# Antibody substitutions at a helical site on a Bacteroidia periplasmic heavy metal sensor

The target, a periplasmic heavy metal sensor from Bacteroidia, presents a mixed chemical problem. Its site spans helices and a loop, where nonpolar side chains lie among arginines, lysines and a few acids. A binder has to cover the oily surface while accommodating the charges beside it. All structures and binding effects here are computed, not measured, and may be mistaken.

Target sequence, possibly one domain of the protein: MKKILVFVLVTVLAMGSGSAQQRDPGIRLRAEIEGLTNALNLSQEDVAKITPIVTEAQTKQIEAFSKMREEGKLDRFQMHDEITKMRAETDKKLKEVLTPEQGAKLDAHRKKQAQDKAKKMQGQ

Starting antibody Fv: VH: EVQLVQSGAEVKKPGSSVKVSCKASGYTYTRYRIHWVRQAPGQSLEWIGYIEISSGETDYNQKFKNRATLTVDNPTNTAYMELSSLRSEDTAFYYCVNPLIDKSYWGQGTLVTVSS VL: DIQLTQSPSTLSASVGDRVTITCRASESVTQFPVDFLTWFQQKPGKAPKLLMYAASFLASGVPSRFSGSGSGTEFTLTISSLQPDDFATYYCQQLYETPSSFGQGTKVEVK

Backbone model:
């Protein structure tokens, strides 16, 4: 599992779409896949199924940034809404390759993440 | 090209208020945010808040919420930052900023000096 | 509130040196796939200039000798070969939550 994950992360990030910013090839991607694996108790086969979907999400981030640059309409502080939309689309694709039980665990995981952030913002 | 032009330097006494203007030009759309950031001489930067030009929607750093007021005059594309109950520690350069994805447009800065 | 701590506070370097500046956040500023961490350069008497956004992306017009890396709570800005134009103060900023906050700065000065 770790060798396959590391190999896929390095290979995919080296193919970044015209970005000169590939100094950190896969820290974010590896952390996300490991977080999902732990939260959903994924097998090695499950990890192989989700890896291209999560990798595409990172690639789509680069495309979204390029589009926002060209349009000049959205400031950096508004990126949270765009990232939230992209996560919802990614989660839909993940559920297509996961079991219904794993999909329910994904929903619970996302709910916990949102609750933890909301509690923190309330304390401020 | 986008430009943010601020009003001139101000010298104020403690307890008074200051209102800094930021005139925006060169935008091809009407919905964007102007952020306000200050920097005491020789110090780091501190985020005050933002205002959205078309709607007037604001958000404030809690530190300033009771003293700072952000407003906009849409006909002139001018944003304003008013800071009341001034103290000597409010002496700083005040900047308006439009922080786009891969670029930021900064005003030239307005020095506000608070001294007795 | 999220605190950002830069190290070192001051750095003496010569033209051609590789320079690394660290920014540590008191809590994660990452929501996959985005790191909400920005880098600025500032010269005396001038407004800050955007260098990097989303931790690792170069801002428009910034030379490729600048690079950024890191995720979560630990980030670095690297200048691969310091040029005379690079003597300045550098700040990180988090955009993850309000209030946004900045690091205390790192001054890069001639040795």
């Amino acid at each position: 599992m770790k060798k396959i994950l590391v190999f896929v992360l390095v290979t995919v990030l080296a193919m970044g779409s015209g970005s000169a910013q590939q100094r950190d090839p896969g820290i974010r991607l590896r952390a996300e896949i490991e977080g999902l694996t732990n939260a959903l108790n994924l097998s090695q086969e499950d990890v192989a199924k989700i890896t291209p979907i999560v990798t595409e999400a990172q690639t789509k981030q680069i495309e979204a940034f390029s589009k926002m640059r060209e349009e000049g309409k959205l400031d950096r502080f508004q990126m949270h809404d765009e990232i939230t939309k992209m996560r919802a689309e990614t989660d839909k694709k993940l559920k297509e390759v996961l079991t219904p039980e794993q999909g329910a665990k994904l929903d619970a995981h996302r709910k916990k993440q949102a609750q933890d952030k909301a509690k923190k913002m309330q304390g401020q | 090209e986008v430009q943010l032009v601020q009003s001139g330097a101000e010298v104020k006494k403690p307890g008074s208020s200051v209102k800094v203007s930021c005139k925006a030009s060169g935008y091809t759309y009407t919905r964007y945010r102007i952020h306000w950031v200050r920097q005491a001489p020789g110090q780091s930067l501190e985020w005050i808040g933002y205002i959205e030009i078309s709607s007037g929607e604001t958000d404030y750093n809690q530190k300033f919420k009771n003293r700072a007021t952000l407003t906009v005059d849409n006909p002139t594309n001018t944003a304003y930052m008013e800071l009341s109950s001034l103290r000597s520690e409010d002496t700083a350069f005040y900047y308006c900023v439009n922080p786009l994805i891969d670029k930021s447009y900064w005003g030239q800065g307005t020095l506000v000096t608070v001294s007795s | 509130d999220i605190q950002l701590t830069q190290s070192p506070s001051t750095l003496s370097a010569s033209v051609g040196d590789r320079v690394t500046i660290t920014c540590r956040a008191s809590e994660s500023v990452t929501q996959f796939p985005v790191d909400f961490l920005t880098w600025f350069q500032q010269k005396p008497g001038k407004a800050p200039k955007l260098l990097m956004y989303a931790a690792s992306f170069l801002a428009s017009g910034v030379p490729s000798r600048f690079s950024g890396s890191g995720s979560g709570t630990e980030f670095t800005l690297t200048i691969s070969s310091l040029q005379p134009d690079d003597f300045a103060t550098y700040y990180c900023q988090q955009l993850y939550e309000t209030p946004s906050s900045f690091g205390q700065g790192t001054k890069v000065e001639v040795k």

The prefixes H: and L: mark the binder's heavy and light chains, each numbered sequentially, and unprefixed residues belong to the target. Each step modifies the parent sequence, the best design up to that point, and is compared with it.

## 1. L:F57Q

L:F57, in CDR-L2, lies against Q21, I62 and F65. Replacing it with glutamine is predicted to impair binding, and the parent sequence is kept. The variant has no reliable placement on the target. A flexible amide is probably a poor replacement for a ring next to the nonpolar I62 and F65.

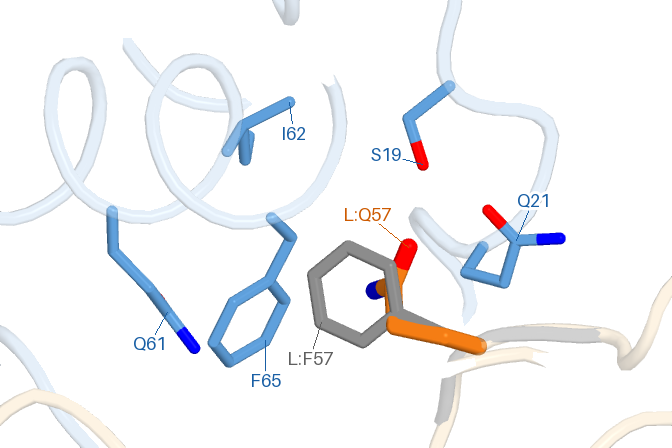
L:F57Q laid onto the parent's pose near Q21, I62 and F65, with the old side chain in gray, the new one in orange and target residues in blue. Dashes in these pictures mark polar contacts in a single prediction; the discussion ignores those that don't recur across predictions.

## 2. L:F57S

The same phenylalanine, with its contacts to Q21, I62 and F65, becomes serine. This variant ranks worse and is set aside. Its position on the target is also uncertain. Polar side chains of different lengths now give the same result, which suggests that the loss of the ring is what matters.

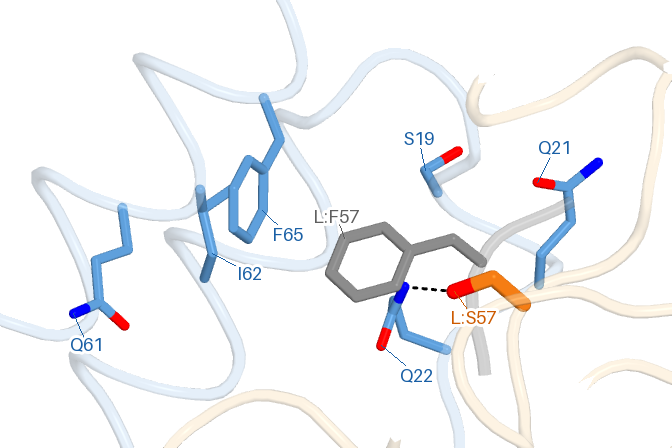
L:F57S with Q21, Q22, I62 and F65.

## 3. H:K103G and L:E97K

H:K103 in CDR-H3 only grazes R76, and L:E97 in CDR-L3 has no persistent target contact. Changing them to glycine and lysine is strongly disfavored by the calculation, so neither is kept. No dependable complex emerges, and the old contacts do not explain the size of the effect. Glycine may loosen the loop, or the charge reversal may repel basic target residues, but the substitutions cannot be judged separately.

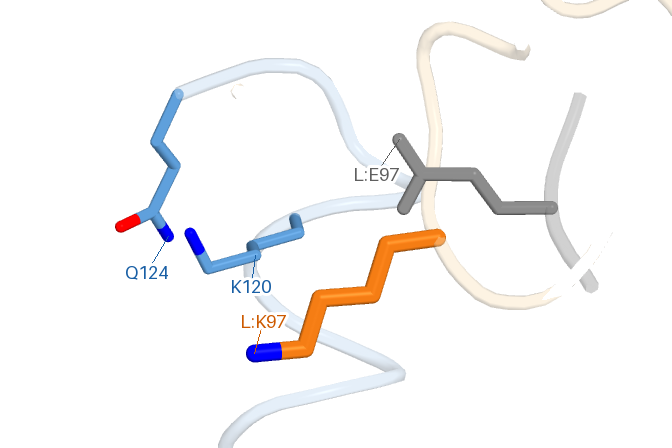
L:E97K with K120 and Q124.

## 4. L:Y53K

The framework residue L:Y53 rests against F65. With lysine here, the design is predicted to bind much worse, and tyrosine stays. The model cannot settle on a bound arrangement. Lysine removes an aromatic partner for F65 and brings positive charge near R69 and R76, and either change could be costly.

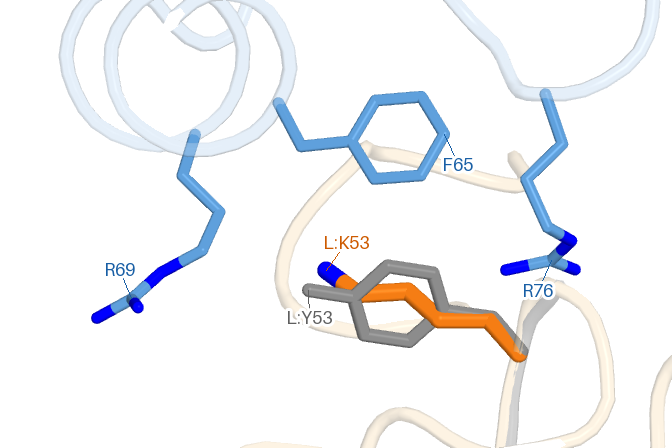
L:Y53K laid onto the parent's pose beside F65, R69 and R76.

## 5. H:L100R

H:L100, in CDR-H3, hydrogen bonds to R76 through its backbone. Substituting arginine is predicted to be harmful and is not carried forward. The new contacts cannot be assigned with confidence. A backbone bond does not itself require leucine, so the cost may come from placing a long cation near K73 and R76.

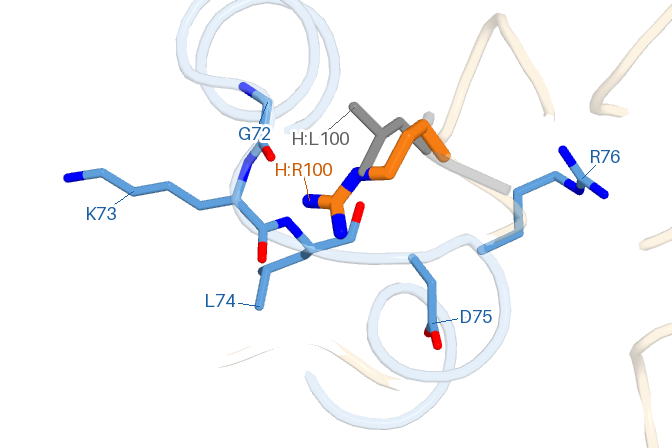
H:L100R beside the target segment from G72 to R76.

## 6. L:F32W

L:F32, in CDR-L1, sits against R28, L29, E32 and V54. Enlarging it to tryptophan is predicted to be harmless but no help, and the parent sequence is retained. The indole contacts Q58 in place of the earlier partners, while L:P33 loses its own contact with Q58. A larger aromatic ring seems to be tolerated, trading one patch of surface for another.

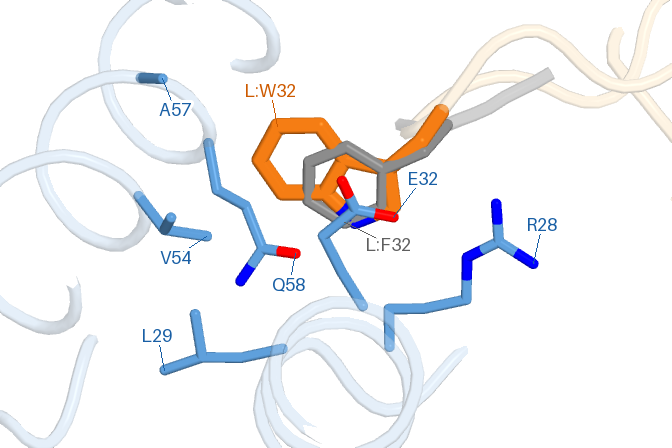
L:F32W with R28, L29, E32, V54 and Q58.

## 7. L:F57Y

Tyrosine replaces L:F57, the neighbor of Q21, I62 and F65. The substitution is favored by the calculation and enters the parent sequence. L:Y57 keeps the F65 contact and meets R23 instead of Q21 and I62, and L:V34 loses touch with F65. Unlike glutamine and serine, tyrosine preserves the ring, and its hydroxyl may suit the polar surroundings of R23, although no hydrogen bond is assigned to it.

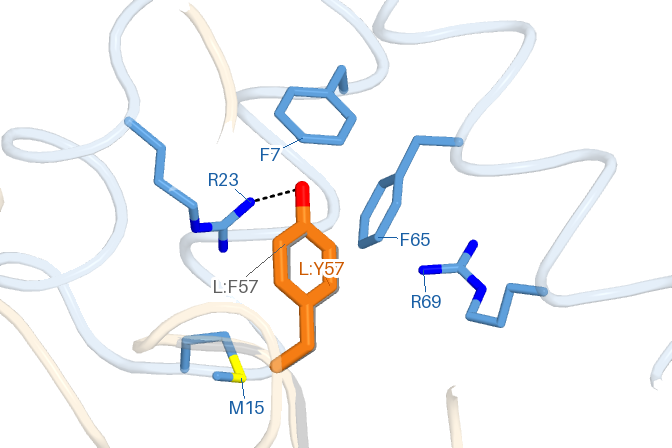
L:F57Y near R23, F65 and R69, with the previous binder laid onto the new pose.

## 8. L:F32L and L:Y53R

In the updated parent sequence, L:F32 contacts R28, L29, E32 and Q58, while L:Y53 lies against F65 and R69 and hydrogen bonds to the latter. The variant with leucine and arginine at these positions ranks far worse and is discarded. It yields no trustworthy binding geometry. Arginine plausibly repeats the problem of lysine in step 4, putting a cation beside R69, but the paired change leaves the effect of leucine unknown.

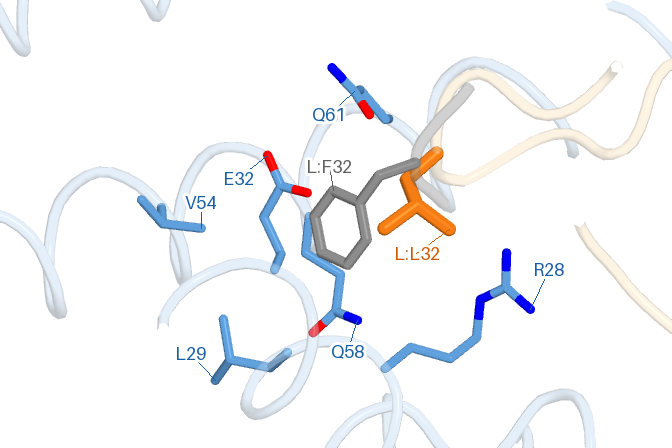
L:F32L laid onto the parent's pose among R28, L29, E32, V54 and Q58.

## 9. L:V34E and L:D35Y

These substitutions are adjacent in CDR-L1, where L:V34 touches I83 and L:D35 forms a salt bridge with R28. Together, glutamate and tyrosine are predicted to impair binding severely, and both are dropped. The bound arrangement is unresolved. One puts a charge against nonpolar surface and the other removes the counter-charge for R28, so either or both could be responsible.

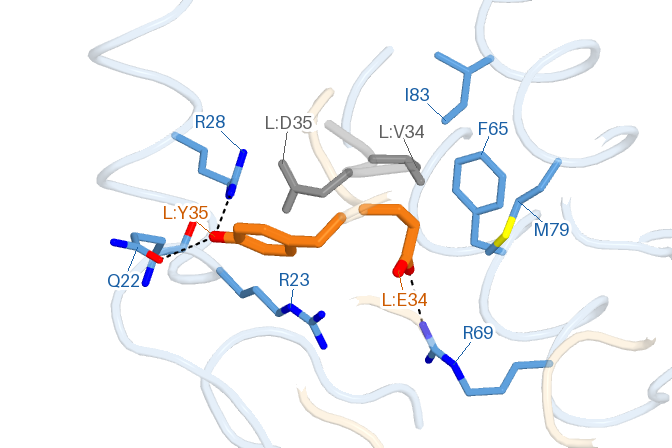
L:V34E and L:D35Y with R28, F65, M79 and I83.

## 10. H:D102Y

H:D102, in CDR-H3, lies against R69 and formed a salt bridge with it in the starting design. Tyrosine is disfavored by the calculation, so aspartate remains. The new ring contacts G72, which H:L100 no longer touches. Elsewhere, H:R33 gains a salt bridge with D81, L:P33 reaches I62 and L:V34 regains F65. These additions apparently do not make up for losing an acid next to R69.

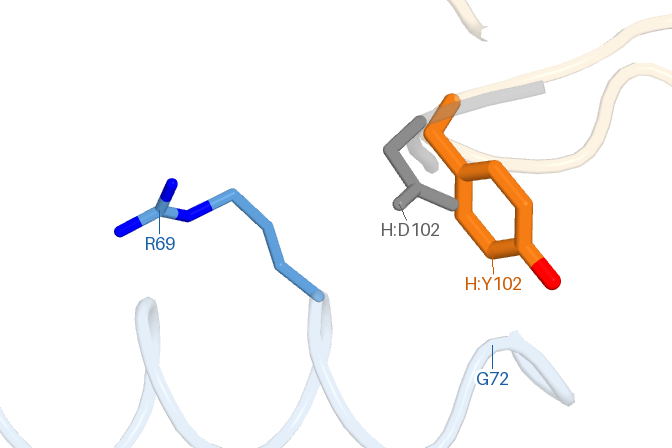
H:D102Y with R69 and G72.

## 11. H:R33T

H:R33, in CDR-H1, contacts Q78. Shortening it to threonine is predicted to be very harmful, and the parent sequence is unchanged. The variant cannot be placed reliably. The Q78 contact alone hardly explains so large an effect, but the arginine may also complement the nearby acids D75 and D81.

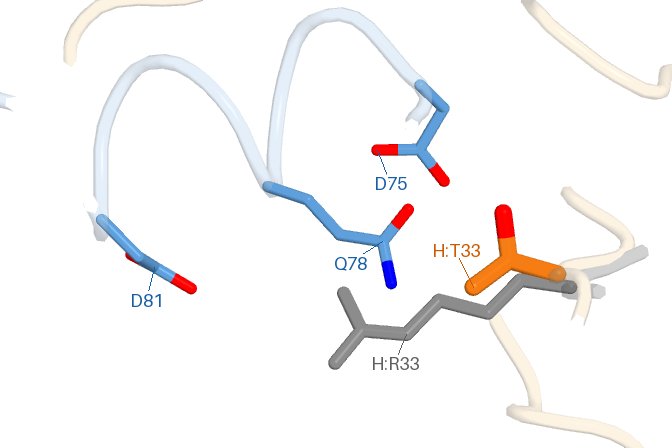
H:R33T laid onto the parent's pose near D75, Q78 and D81.

## 12. L:V34I

L:V34, which touches I83, becomes isoleucine. This is predicted to improve binding, and the variant becomes the parent sequence. L:I34 reaches F65, while L:F32 gains V54 and L:P33 gains I62. L:S56 exchanges a hydrogen bond to R23 for contact with Q22, and both the H:L100 contact with G72 and the L:E27 salt bridge with K120 disappear. The extra carbon probably fills the nonpolar space between F65 and I83 more completely, helping CDR-L1 to seat.

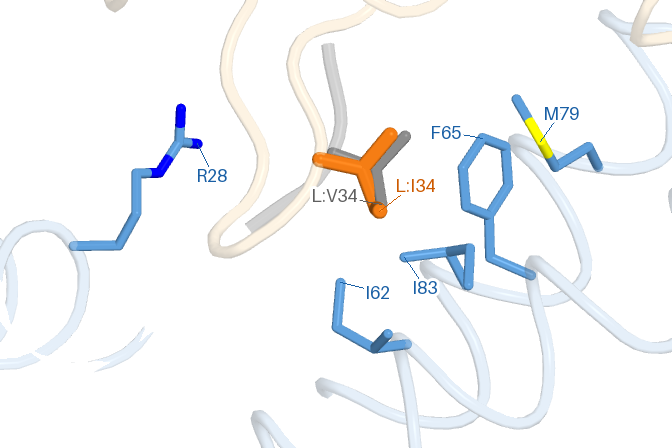
L:V34I with I62, F65, M79 and I83.

## 13. H:I101Q

H:I101, in CDR-H3, nestles among M68, R69, R76 and M79. With glutamine in its place, the design is predicted to bind far worse and is not retained. H:Q101 still touches R69 and M79, adds G72 and makes a backbone hydrogen bond to R76, but it loses M68. L:Y53 gains R76, while H:D102 loses R69 and L:S56 loses Q22. Methionines and the aliphatic stems of arginines likely suit a branched hydrocarbon better than an amide, which is costly to remove from water.

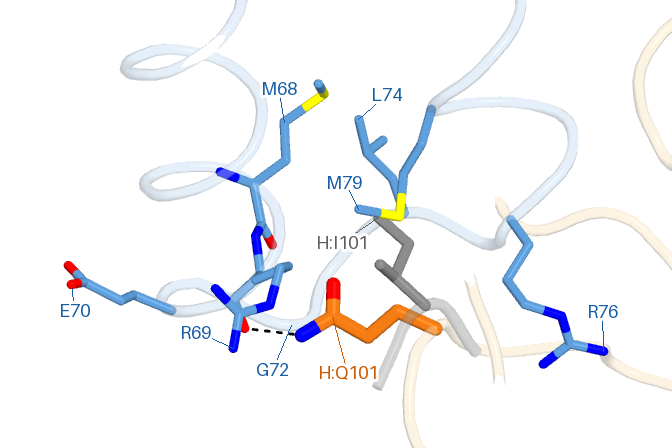
H:I101Q with M68, R69, G72, R76 and M79.

## 14. H:P99E and L:Q31D

H:P99, in CDR-H3, contacts D75 and F77 and shares a backbone hydrogen bond with R76. L:Q31, in CDR-L1, touches I83, T84 and R87 and hydrogen bonds to T84. Making both positions acidic is predicted to be helpful, and the pair joins the parent sequence.

H:E99 forms a salt bridge with R76. L:D31 forms salt bridges with R87 and K117, hydrogen bonds to H80 and lies against H80 and I83. The binder also shifts: H:R33 leaves Q78 to pair with D75, and both it and H:Y50 meet F77. H:H35 loses its hydrogen bond to D75, and H:Y29 loses K73. Better charge matching is the likely reason for the gain, though neither substitution can be credited alone.

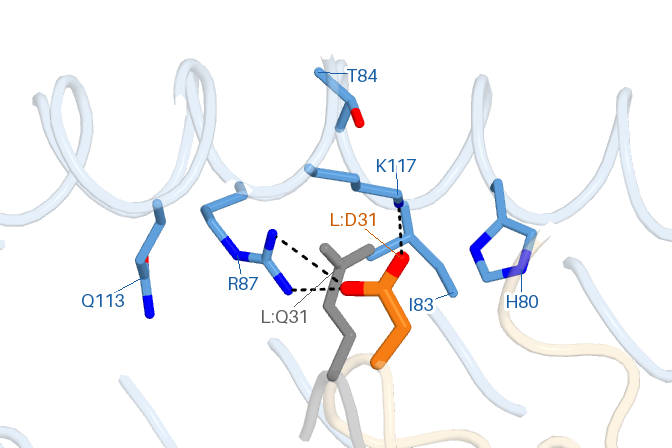
L:Q31D with H80, I83, T84, R87 and K117.

## 15. L:D35H

L:D35 lies against R28 and forms a salt bridge with it. Histidine here ranks much worse, so aspartate is kept. L:H35 has no lasting target contact. L:F32 gains I62 and L:I34 gains M79, but H:I101 loses D75 and R76, and H:D102 loses R69. A mostly neutral imidazole presumably cannot replace the ion pair, which suggests that losing this acid also contributed in step 9.

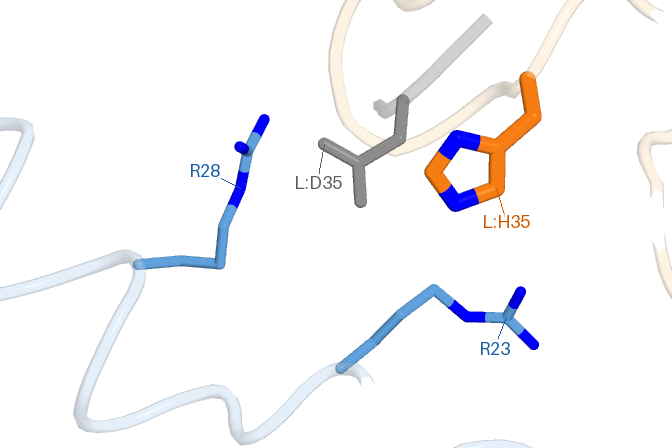
L:D35H with R23 and R28.

## 16. L:F32H

L:F32 now contacts R28, L29, E32, V54 and Q58. Replacing it with histidine is predicted to impair binding, and phenylalanine stays. L:H32 touches R28 and E32 and hydrogen bonds to Q58 and the R28 backbone, but it loses L29 and V54. L:E97 gains a salt bridge with K120 and L:T98 reaches F77, while L:D35 fits less closely against R28. Since tryptophan is tolerated, this position seems to need a large, mostly nonpolar ring more than added hydrogen bonds.

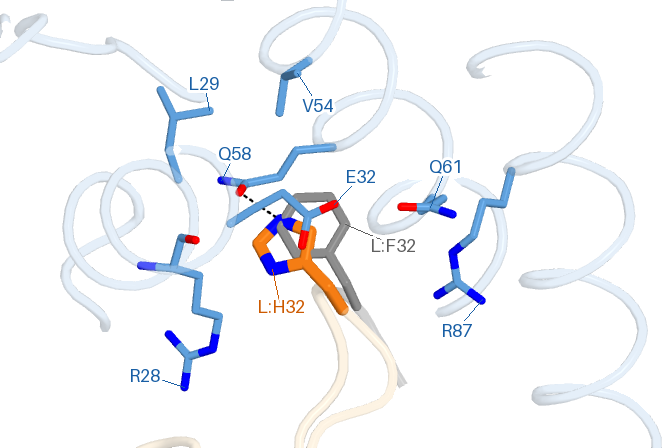
L:F32H with R28, L29, E32, V54 and Q58.

## What the predictions favor at this site

The best design overall comes from step 14 and carries L:F57Y, L:V34I, H:P99E and L:Q31D. It is predicted to bind far better than the starting antibody, and its interface is modelled with confidence.

Final sequence: VH: EVQLVQSGAEVKKPGSSVKVSCKASGYTYTRYRIHWVRQAPGQSLEWIGYIEISSGETDYNQKFKNRATLTVDNPTNTAYMELSSLRSEDTAFYYCVNELIDKSYWGQGTLVTVSS VL: DIQLTQSPSTLSASVGDRVTITCRASESVTDFPIDFLTWFQQKPGKAPKLLMYAASYLASGVPSRFSGSGSGTEFTLTISSLQPDDFATYYCQQLYETPSSFGQGTKVEVK

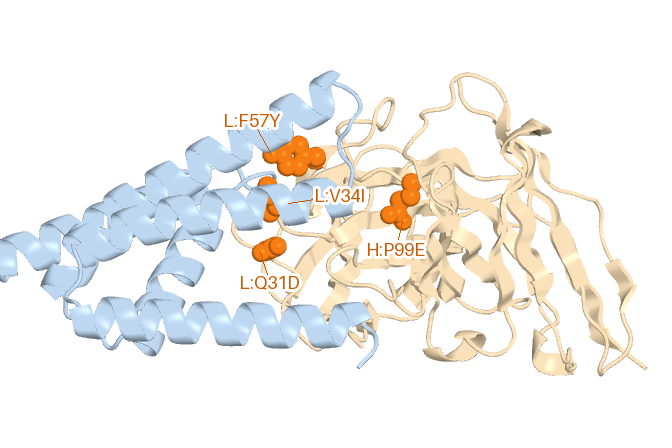
The whole final complex, with the target in pale blue, the binder in pale orange and the side chains that differ from the start as orange spheres.

The predictions favor aromatic and branched nonpolar side chains over the target's hydrophobic patches. L:Y53, L:Y57 and L:I34 gather around F65, and L:I34 also touches I83. L:F32 covers L29 and V54, and H:I101 lies against L74 and M79. L:F36, which is never varied, contacts M79, H80 and I83.

Around these patches, the calculations favor acids facing the target's basic residues. L:D35 pairs with R28, H:E99 with R76, and L:D31 with R87 and K117, although the evidence for H:E99 and L:D31 is joint. H:D102 sits beside R69. In the opposite direction, H:R33 supplies a long cation that pairs with D75.

The changes to avoid, by these predictions, are new positive charges at L:53 or H:100, replacement of the acids at L:35 or H:102, and shortening of H:R33. Exchanging the rings at L:32 and L:57 or the isoleucine at H:101 for smaller or amide-bearing polar residues is also disfavored, even where the replacement adds hydrogen bonds.